Fitting a helical minibinder to nucleoid-associated protein CMJ49_11360

The site on CMJ49_11360, a nucleoid-associated protein from Planctomycetales, is a largely helical surface rich in leucine, isoleucine, methionine and alanine, bordered by lysines and glutamines. The chemical problem is to cover those greasy side chains without crowding them, while satisfying the polar groups alongside. All structures and binding changes here come from computation, with nothing measured at the bench.

The target sequence is MFDNIKSLGALMKNAGEIKQKAAELQEQLERQTVEGESGGGAVRVTMNGKGHVLRVQLDQPLLVGIAGDDKEIVEELIAAAVNGATARMHQLVAEEMQKVTGGLNIPGLTDALGSGQIESTT

The starting binder, 64 residues in three helices, is MSERELERRAREGRAILEEAIEELDDDDEELAERVRRWIRHMSPMELWFFSTLLVQLAERRARQ

Folding the sequences together gives this model.
């Protein structure tokens, strides 16, 4: 539900620049990764900005649990690590979108969800 | 993000953009056709980003 269709229509004159930025953002995020973890770091999941799981790492004691009676606990830890990586990926995407919108010289630009005023900081 | 969630976000973005294109209509028919062509050929992820950036800018613009 979006109530600002007229404002969006007015921005269509800028759509070409924004399309270019969207394509660049997609390429950038494919190269970036985040990591989720669970079990105090015993499970670590690496995910890229497109949501692909690239790597799952299990500490040695968890391998013993898979073979034994703790299979469901290990499965739950893996799911938690994936969910954690997903949350961090969403944060990464939001931050990168905020940088893009904060860098565009278009009247009415806002980053209220992440930061209202973008300061040049390192 | 699952493939299902990405496709949902892309579909929502497409719907919003199609509605906005209809607001363009009479005086900007060439722009409307150009944008329609772009969103027809965008990947779901590109479409999600494109629509989200436009919506965020439109919301910020409306607050000022």
């Amino acid at each position: 539900m979006f109530d600002n269709i007229k404002s969006l229509g007015a921005l269509m004159k800028n759509a070409g620049e924004i399309k270019q930025k969207a394509a660049e953002l997609q390429e950038q995020l494919e190269r970036q990764t985040v990591e989720g973890e669970s079990g105090g770091g015993a499970v670590r999941v690496t995910m890229n900005g497109k949501g692909h799981v690239l790597r799952v790492q299990l500490d040695q004691p968890l391998l013993v649990g898979i073979a034994g009676d703790d299979k469901e606990i290990v499965e739950e830890l893996i799911a938690a690590a994936v969910n954690g990586a997903t949350a961090r990926m969403h944060q990464l995407v939001a931050e990168e979108m905020q940088k893009v919108t904060g860098g565009l010289n278009i009247p009415g630009l806002t980053d209220a969800l992440g930061s209202g005023q973008i300061e040049s900081t390192t | 993000m699952s493939e299902r969630e990405l496709e949902r976000r892309a579909r929502e973005g497409r719907a919003i953009l199609e509605e906005a294109i209809e607001e363009l209509d009479d005086d900007d028919e060439e722009l409307a056709e150009r944008v329609r062509r772009w969103i027809r050929h965008m990947s779901p992820m590109e479409l999600w980003f494109f629509s989200t950036l436009l919506v965020q800018l439109a919301e910020r613009r409306a607050r000022q």

Its third helix supplies most of the nonpolar contact. Every swap is made in the binder, on the best design so far.

The first mutant, L6M, changes a leucine in helix 1 that has no lasting target contact. Its predicted hold on the target is stronger, and the swap is kept. Met6 only grazes the target's Lys50, while binder Leu57 leaves target Leu109, so the contacts hardly explain the gain.

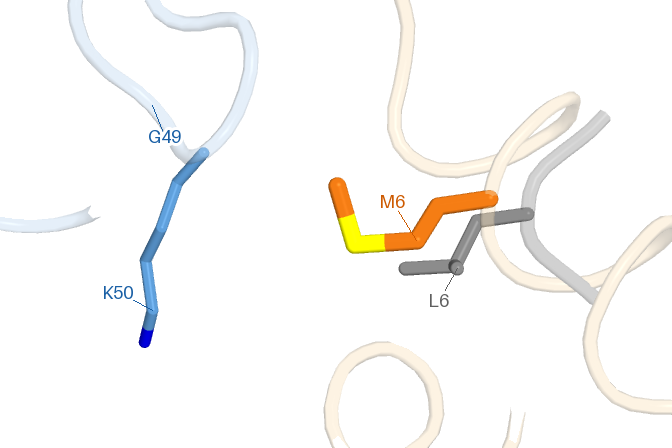
L6M near the target's Gly49 and Lys50, with the old side chain gray, the new one orange and target residues blue. The close-ups each come from a single predicted structure, whose polar contacts are dashed; a bond that most other predictions lack is treated as absent in the text.

L57I alters a helix 3 leucine resting against the target's Ile18, Thr101 and Leu104. Relative to the best design so far, it makes a poorer predicted binder. Ile57 keeps Ile18 and finds Leu11 but gives up Thr101 and Leu104; branching nearer the backbone probably shortens its reach.

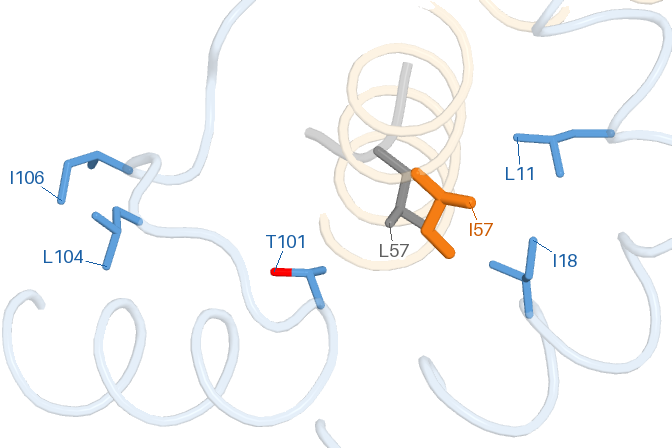
L57I with the target's Leu11, Ile18, Thr101, Leu104 and Ile106.

R60Y replaces a helix 3 arginine that hydrogen-bonds to the backbone of target Thr101. The modelled grip loosens. Tyr60 lies against the target's Ala112 instead, apparently a poor trade for that bond.

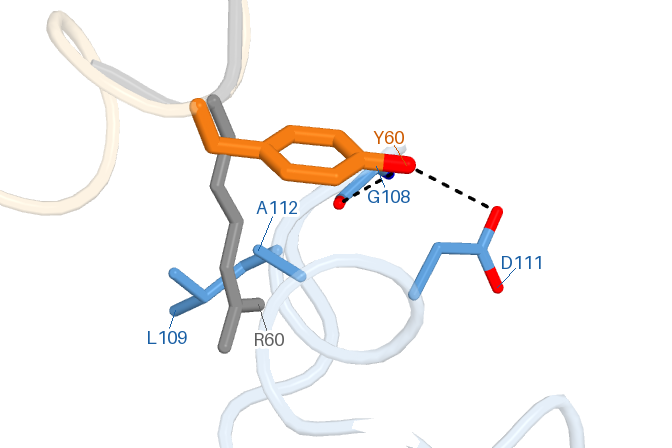
R60Y with the target's Gly108, Leu109, Asp111 and Ala112, the old binder laid onto the new pose.

L53Y acts midway along helix 3, where leucine nestles among the target's Ile18, Lys21, Ala22, Met97 and Val100. The predicted interaction loses a great deal of strength. The mutant cannot be placed reliably on the target, plausibly because this hydrophobic hollow has no room for a ring and its hydroxyl.

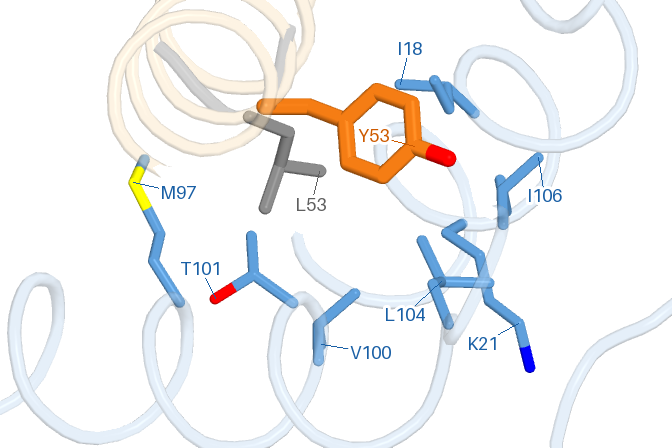
L53Y laid onto the earlier pose, among target residues including Ile18, Lys21, Met97 and Val100.

S43Y changes a serine in the loop before helix 3, hydrogen-bonded to the target's Gln26. The swap is predicted to hurt binding. Tyr43 finds no lasting partner, and binder Glu46 also loses its backbone hydrogen bond to Gln26, suggesting that the small serine helps seat this corner.

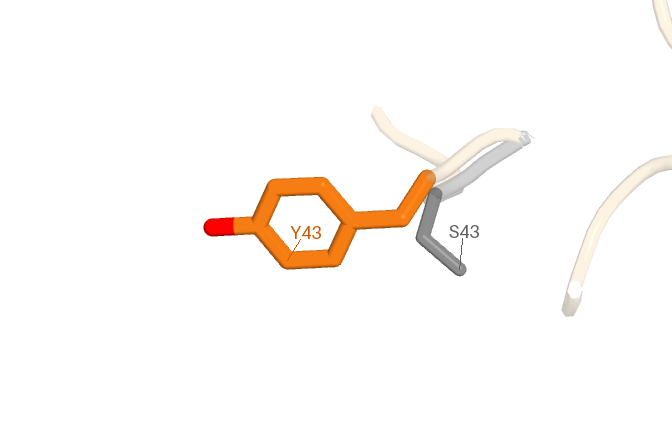
S43Y, with the old binder laid onto the new pose and no target residue near enough to draw.

E19Y replaces a helix 1 glutamate leaning on the target's Ile5. Computed affinity declines. Tyr19 still touches Ile5, but the binder shifts, gaining contact with target Leu11 and Met12 while its Leu53 leaves target Val100. Accommodating the ring may cost fit elsewhere.

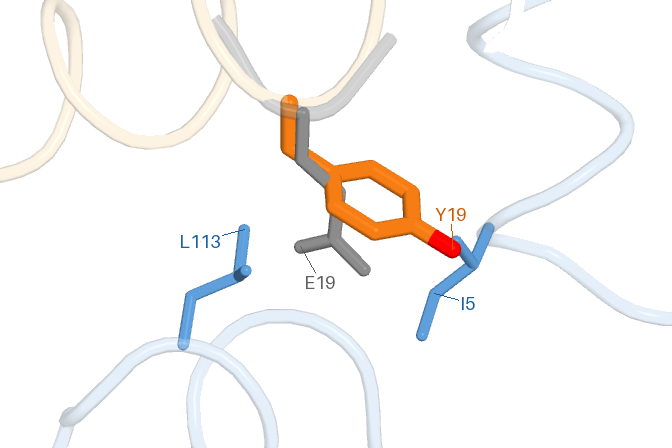
E19Y with the target's Ile5 and Leu113, the old binder laid onto the new pose.

R34I changes a helix 2 arginine with no persistent target partner. This mutant's predicted hold is much weaker. Ile34 has no partner either, and although binder Leu53 slips off the target's Lys21 and Ala22, no direct contact explains the drop.

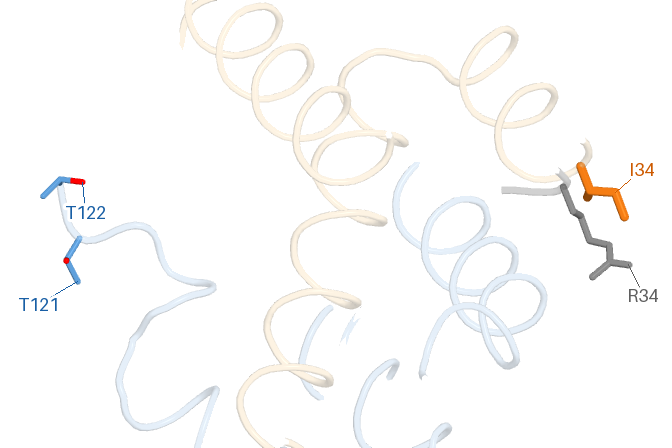
R34I with the target's Thr121 and Thr122.

R34E reverses the charge at the same position. It makes a far poorer predicted binder than the best design so far. Glu34 also stays clear of the target, and the pose shifts. Since both a nonpolar and an acidic replacement suffer, arginine may contribute through overall charge or by supporting the binder's own fold.

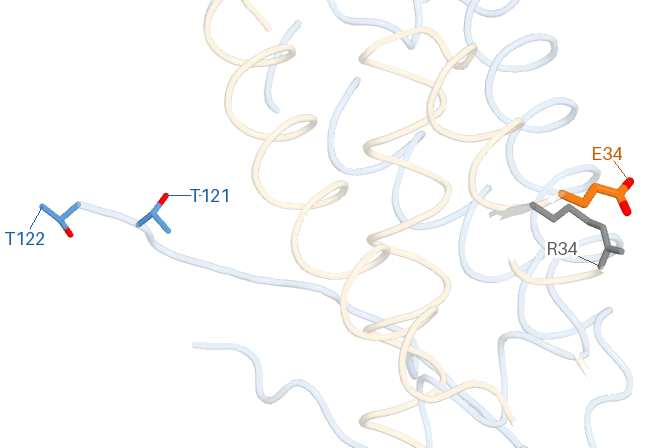
R34E with the target's Thr121 and Thr122.

R60L returns to the arginine bonded to the target's Thr101 backbone. The modelled grip loosens sharply. Leu60 meets the target's Leu104 and Ile106, but the hydrogen bond goes, as does the distant salt bridge from binder Asp28 to target Lys13. As with tyrosine, nonpolar contact seems not to replace the polar anchor.

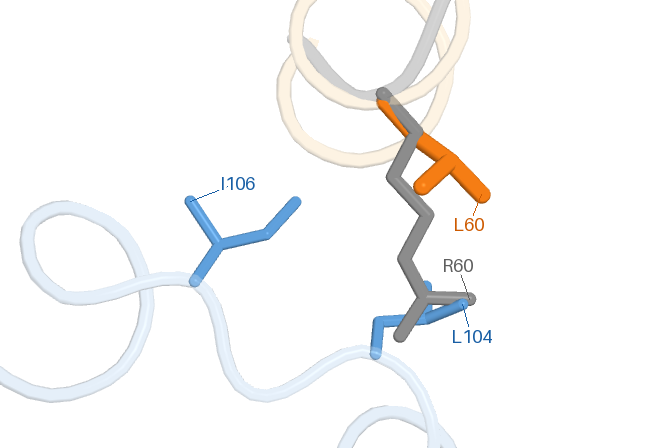
R60L with the target's Leu104 and Ile106, the old binder laid onto the new pose.

F49I alters a helix 3 phenylalanine wedged among the target's Ala22, Leu25, Gln26, Leu29, Val93 and Met97. The predicted interaction gains greatly in strength, and this swap joins L6M in the best design so far. Ile49 gives up Leu25 and Leu29 but keeps the rest, while binder Glu3 and Met6 now reach the target's His90, Glu3 with a hydrogen bond. The smaller side chain probably lets the binder settle so that helix 1 can engage.

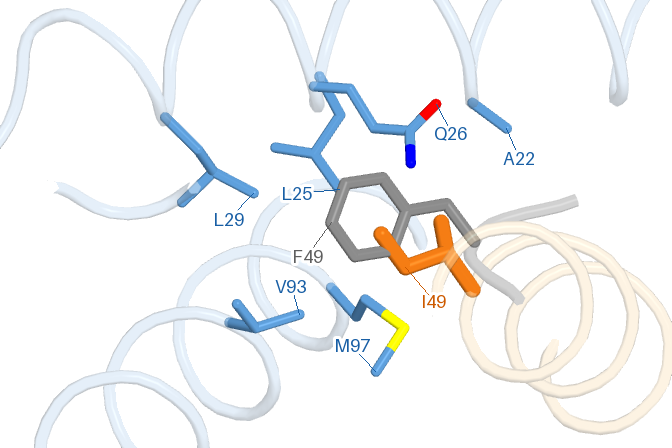
F49I with the target's Ala22, Leu25, Gln26, Leu29, Val93 and Met97.

F50Y adds a hydroxyl to the neighbouring ring, which lies against the target's Ile18 and Lys19. The swap is predicted to hurt binding badly. Tyr50 also touches target Ala22, but the pose shifts, breaking the Glu3 bond to target His90 and pulling helix 1 from target Ile5. The hydroxyl may simply not fit.

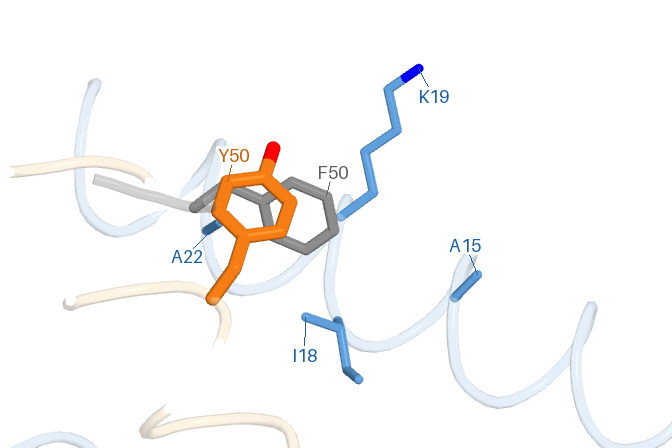
F50Y with the target's Ala15, Ile18, Lys19 and Ala22.

E23F replaces another helix 1 glutamate touching the target's Ile5. Computed affinity is about level with the best design so far, and the swap is not kept. Phe23 still meets Ile5, and new binder contacts with target Phe2 may be offset by Leu54 leaving target Leu8.

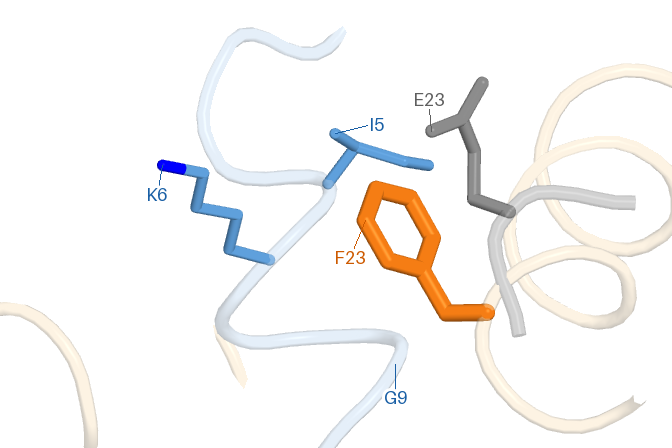
E23F with the target's Ile5, Lys6 and Gly9.

L54Y changes a helix 3 leucine bridging the target's Leu8 and Ile18. The predicted hold is much weaker. Tyr54 abandons Ile18 for target Asn4 and Ser7, keeping Leu8, and the binder moves, losing hydrogen bonds to target His90. The ring is probably too large for the leucine's space.

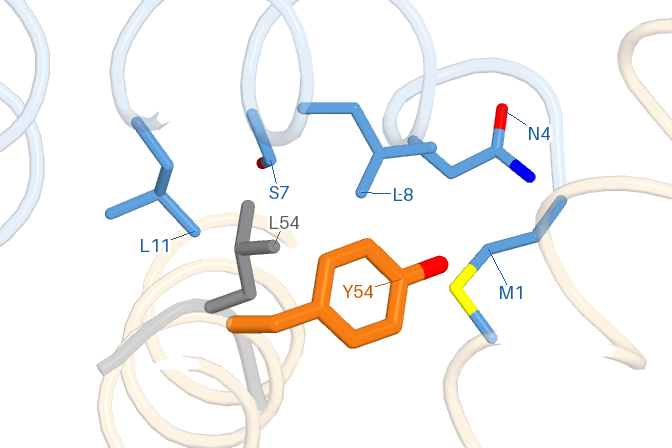
L54Y with the target's Met1, Asn4, Ser7, Leu8 and Leu11, the old binder laid onto the new pose.

R60L is now tried with Ile49 present, where the arginine bonds to the target's Thr101 backbone and also touches its Ile118. The mutant is a poorer predicted binder than the best design so far. Leu60 retains Ile118 but loses the bond, and the binder's hydrogen bonds to target His90 go too, again pointing to arginine as an anchor.

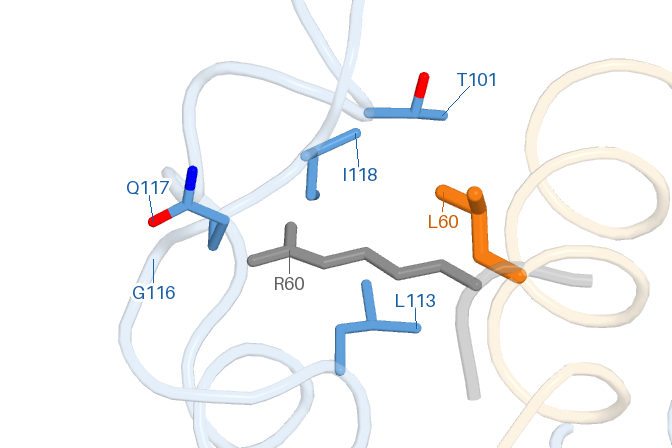
R60L with the target's Thr101, Leu113, Gly116, Gln117 and Ile118.

Q56F replaces a helix 3 glutamine that rests against the target's Thr101 and hydrogen-bonds to it. The modelled grip loosens greatly. Phe56 touches Thr101 and target Leu104 but cannot make that bond, and in the shifted pose binder Leu53 and Leu57 leave target Val100 and Thr101, respectively. The glutamine likely helps keep this helix in register.

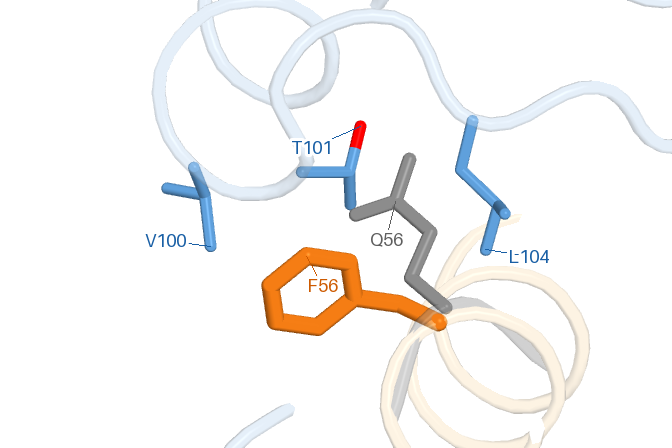
Q56F with the target's Val100, Thr101 and Leu104.

E46Q neutralizes a glutamate early in helix 3 that only brushes the target's Gln26. The predicted interaction loses much of its strength. Gln46 brushes Gln26 just as lightly, and binder Leu57 leaves target Thr101, which hardly explains so large a drop. The negative charge may matter, perhaps by stabilizing the start of the helix.

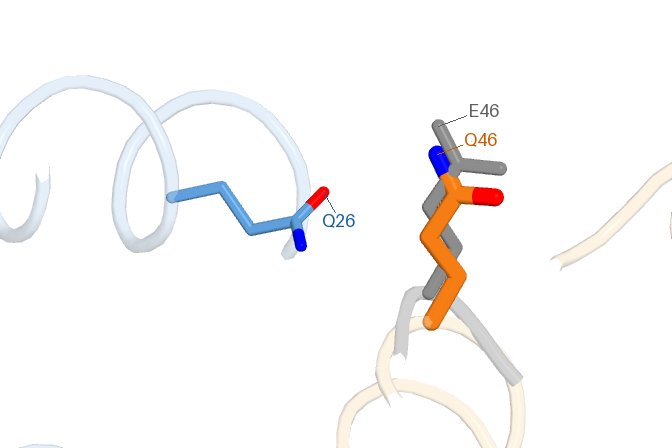
E46Q with the target's Gln26.

R63H changes an arginine at the end of helix 3 with no regular target contact. The swap is predicted to be roughly neutral and is not kept. His63 likewise has no partner, as expected for a position outside the interface.

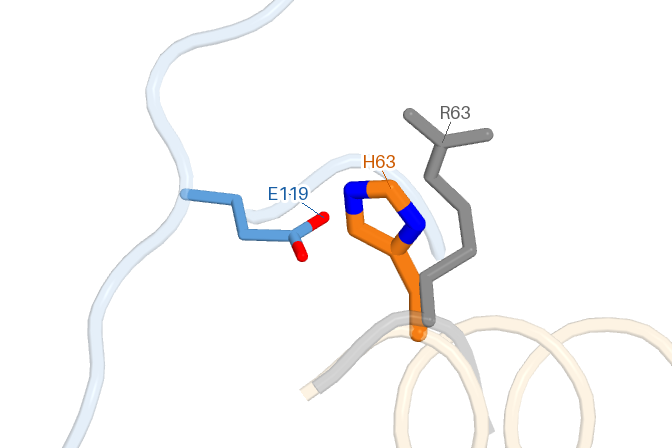
R63H with the target's Glu119.

The best design overall is L6M/F49I, with a confidently modelled interface and far stronger predicted binding than the start. Its sequence is MSEREMERRAREGRAILEEAIEELDDDDEELAERVRRWIRHMSPMELWIFSTLLVQLAERRARQ

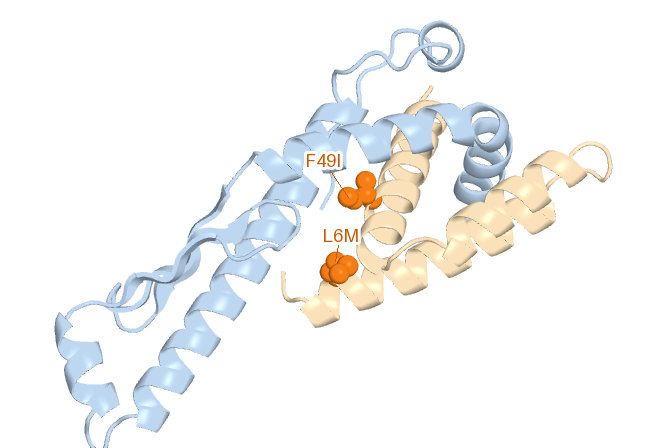
The final complex, with the target pale blue, the binder pale orange and the changed side chains, Met6 and Ile49, as orange spheres.

The predictions favor a closely fitted nonpolar face on the binder's third helix: isoleucine rather than phenylalanine at 49, leucines at 53, 54 and 57, and phenylalanine at 50. Together these cover the target's Leu8, Ile18, Ala22, Val93, Met97 and Val100. Binder Met6 and Trp48 meet target His90, while Leu24, Leu31 and Val35 gather around target Met12, though of these only position 6 is tested.

Around that core, the models favor hydrogen-bonding side chains, above all binder Gln56 and Arg60 against target Thr101, and a pose that lets binder Glu3 reach target His90. They also prefer to keep the binder's Glu19, Ser43, Arg34 and Glu46, the last two despite little direct contact, whereas positions 23 and 63 tolerate the swaps tried. What they advise against is tyrosine in the closely fitted positions, isoleucine at 57, and trading the hydrogen bonds to Thr101 for extra hydrophobic surface.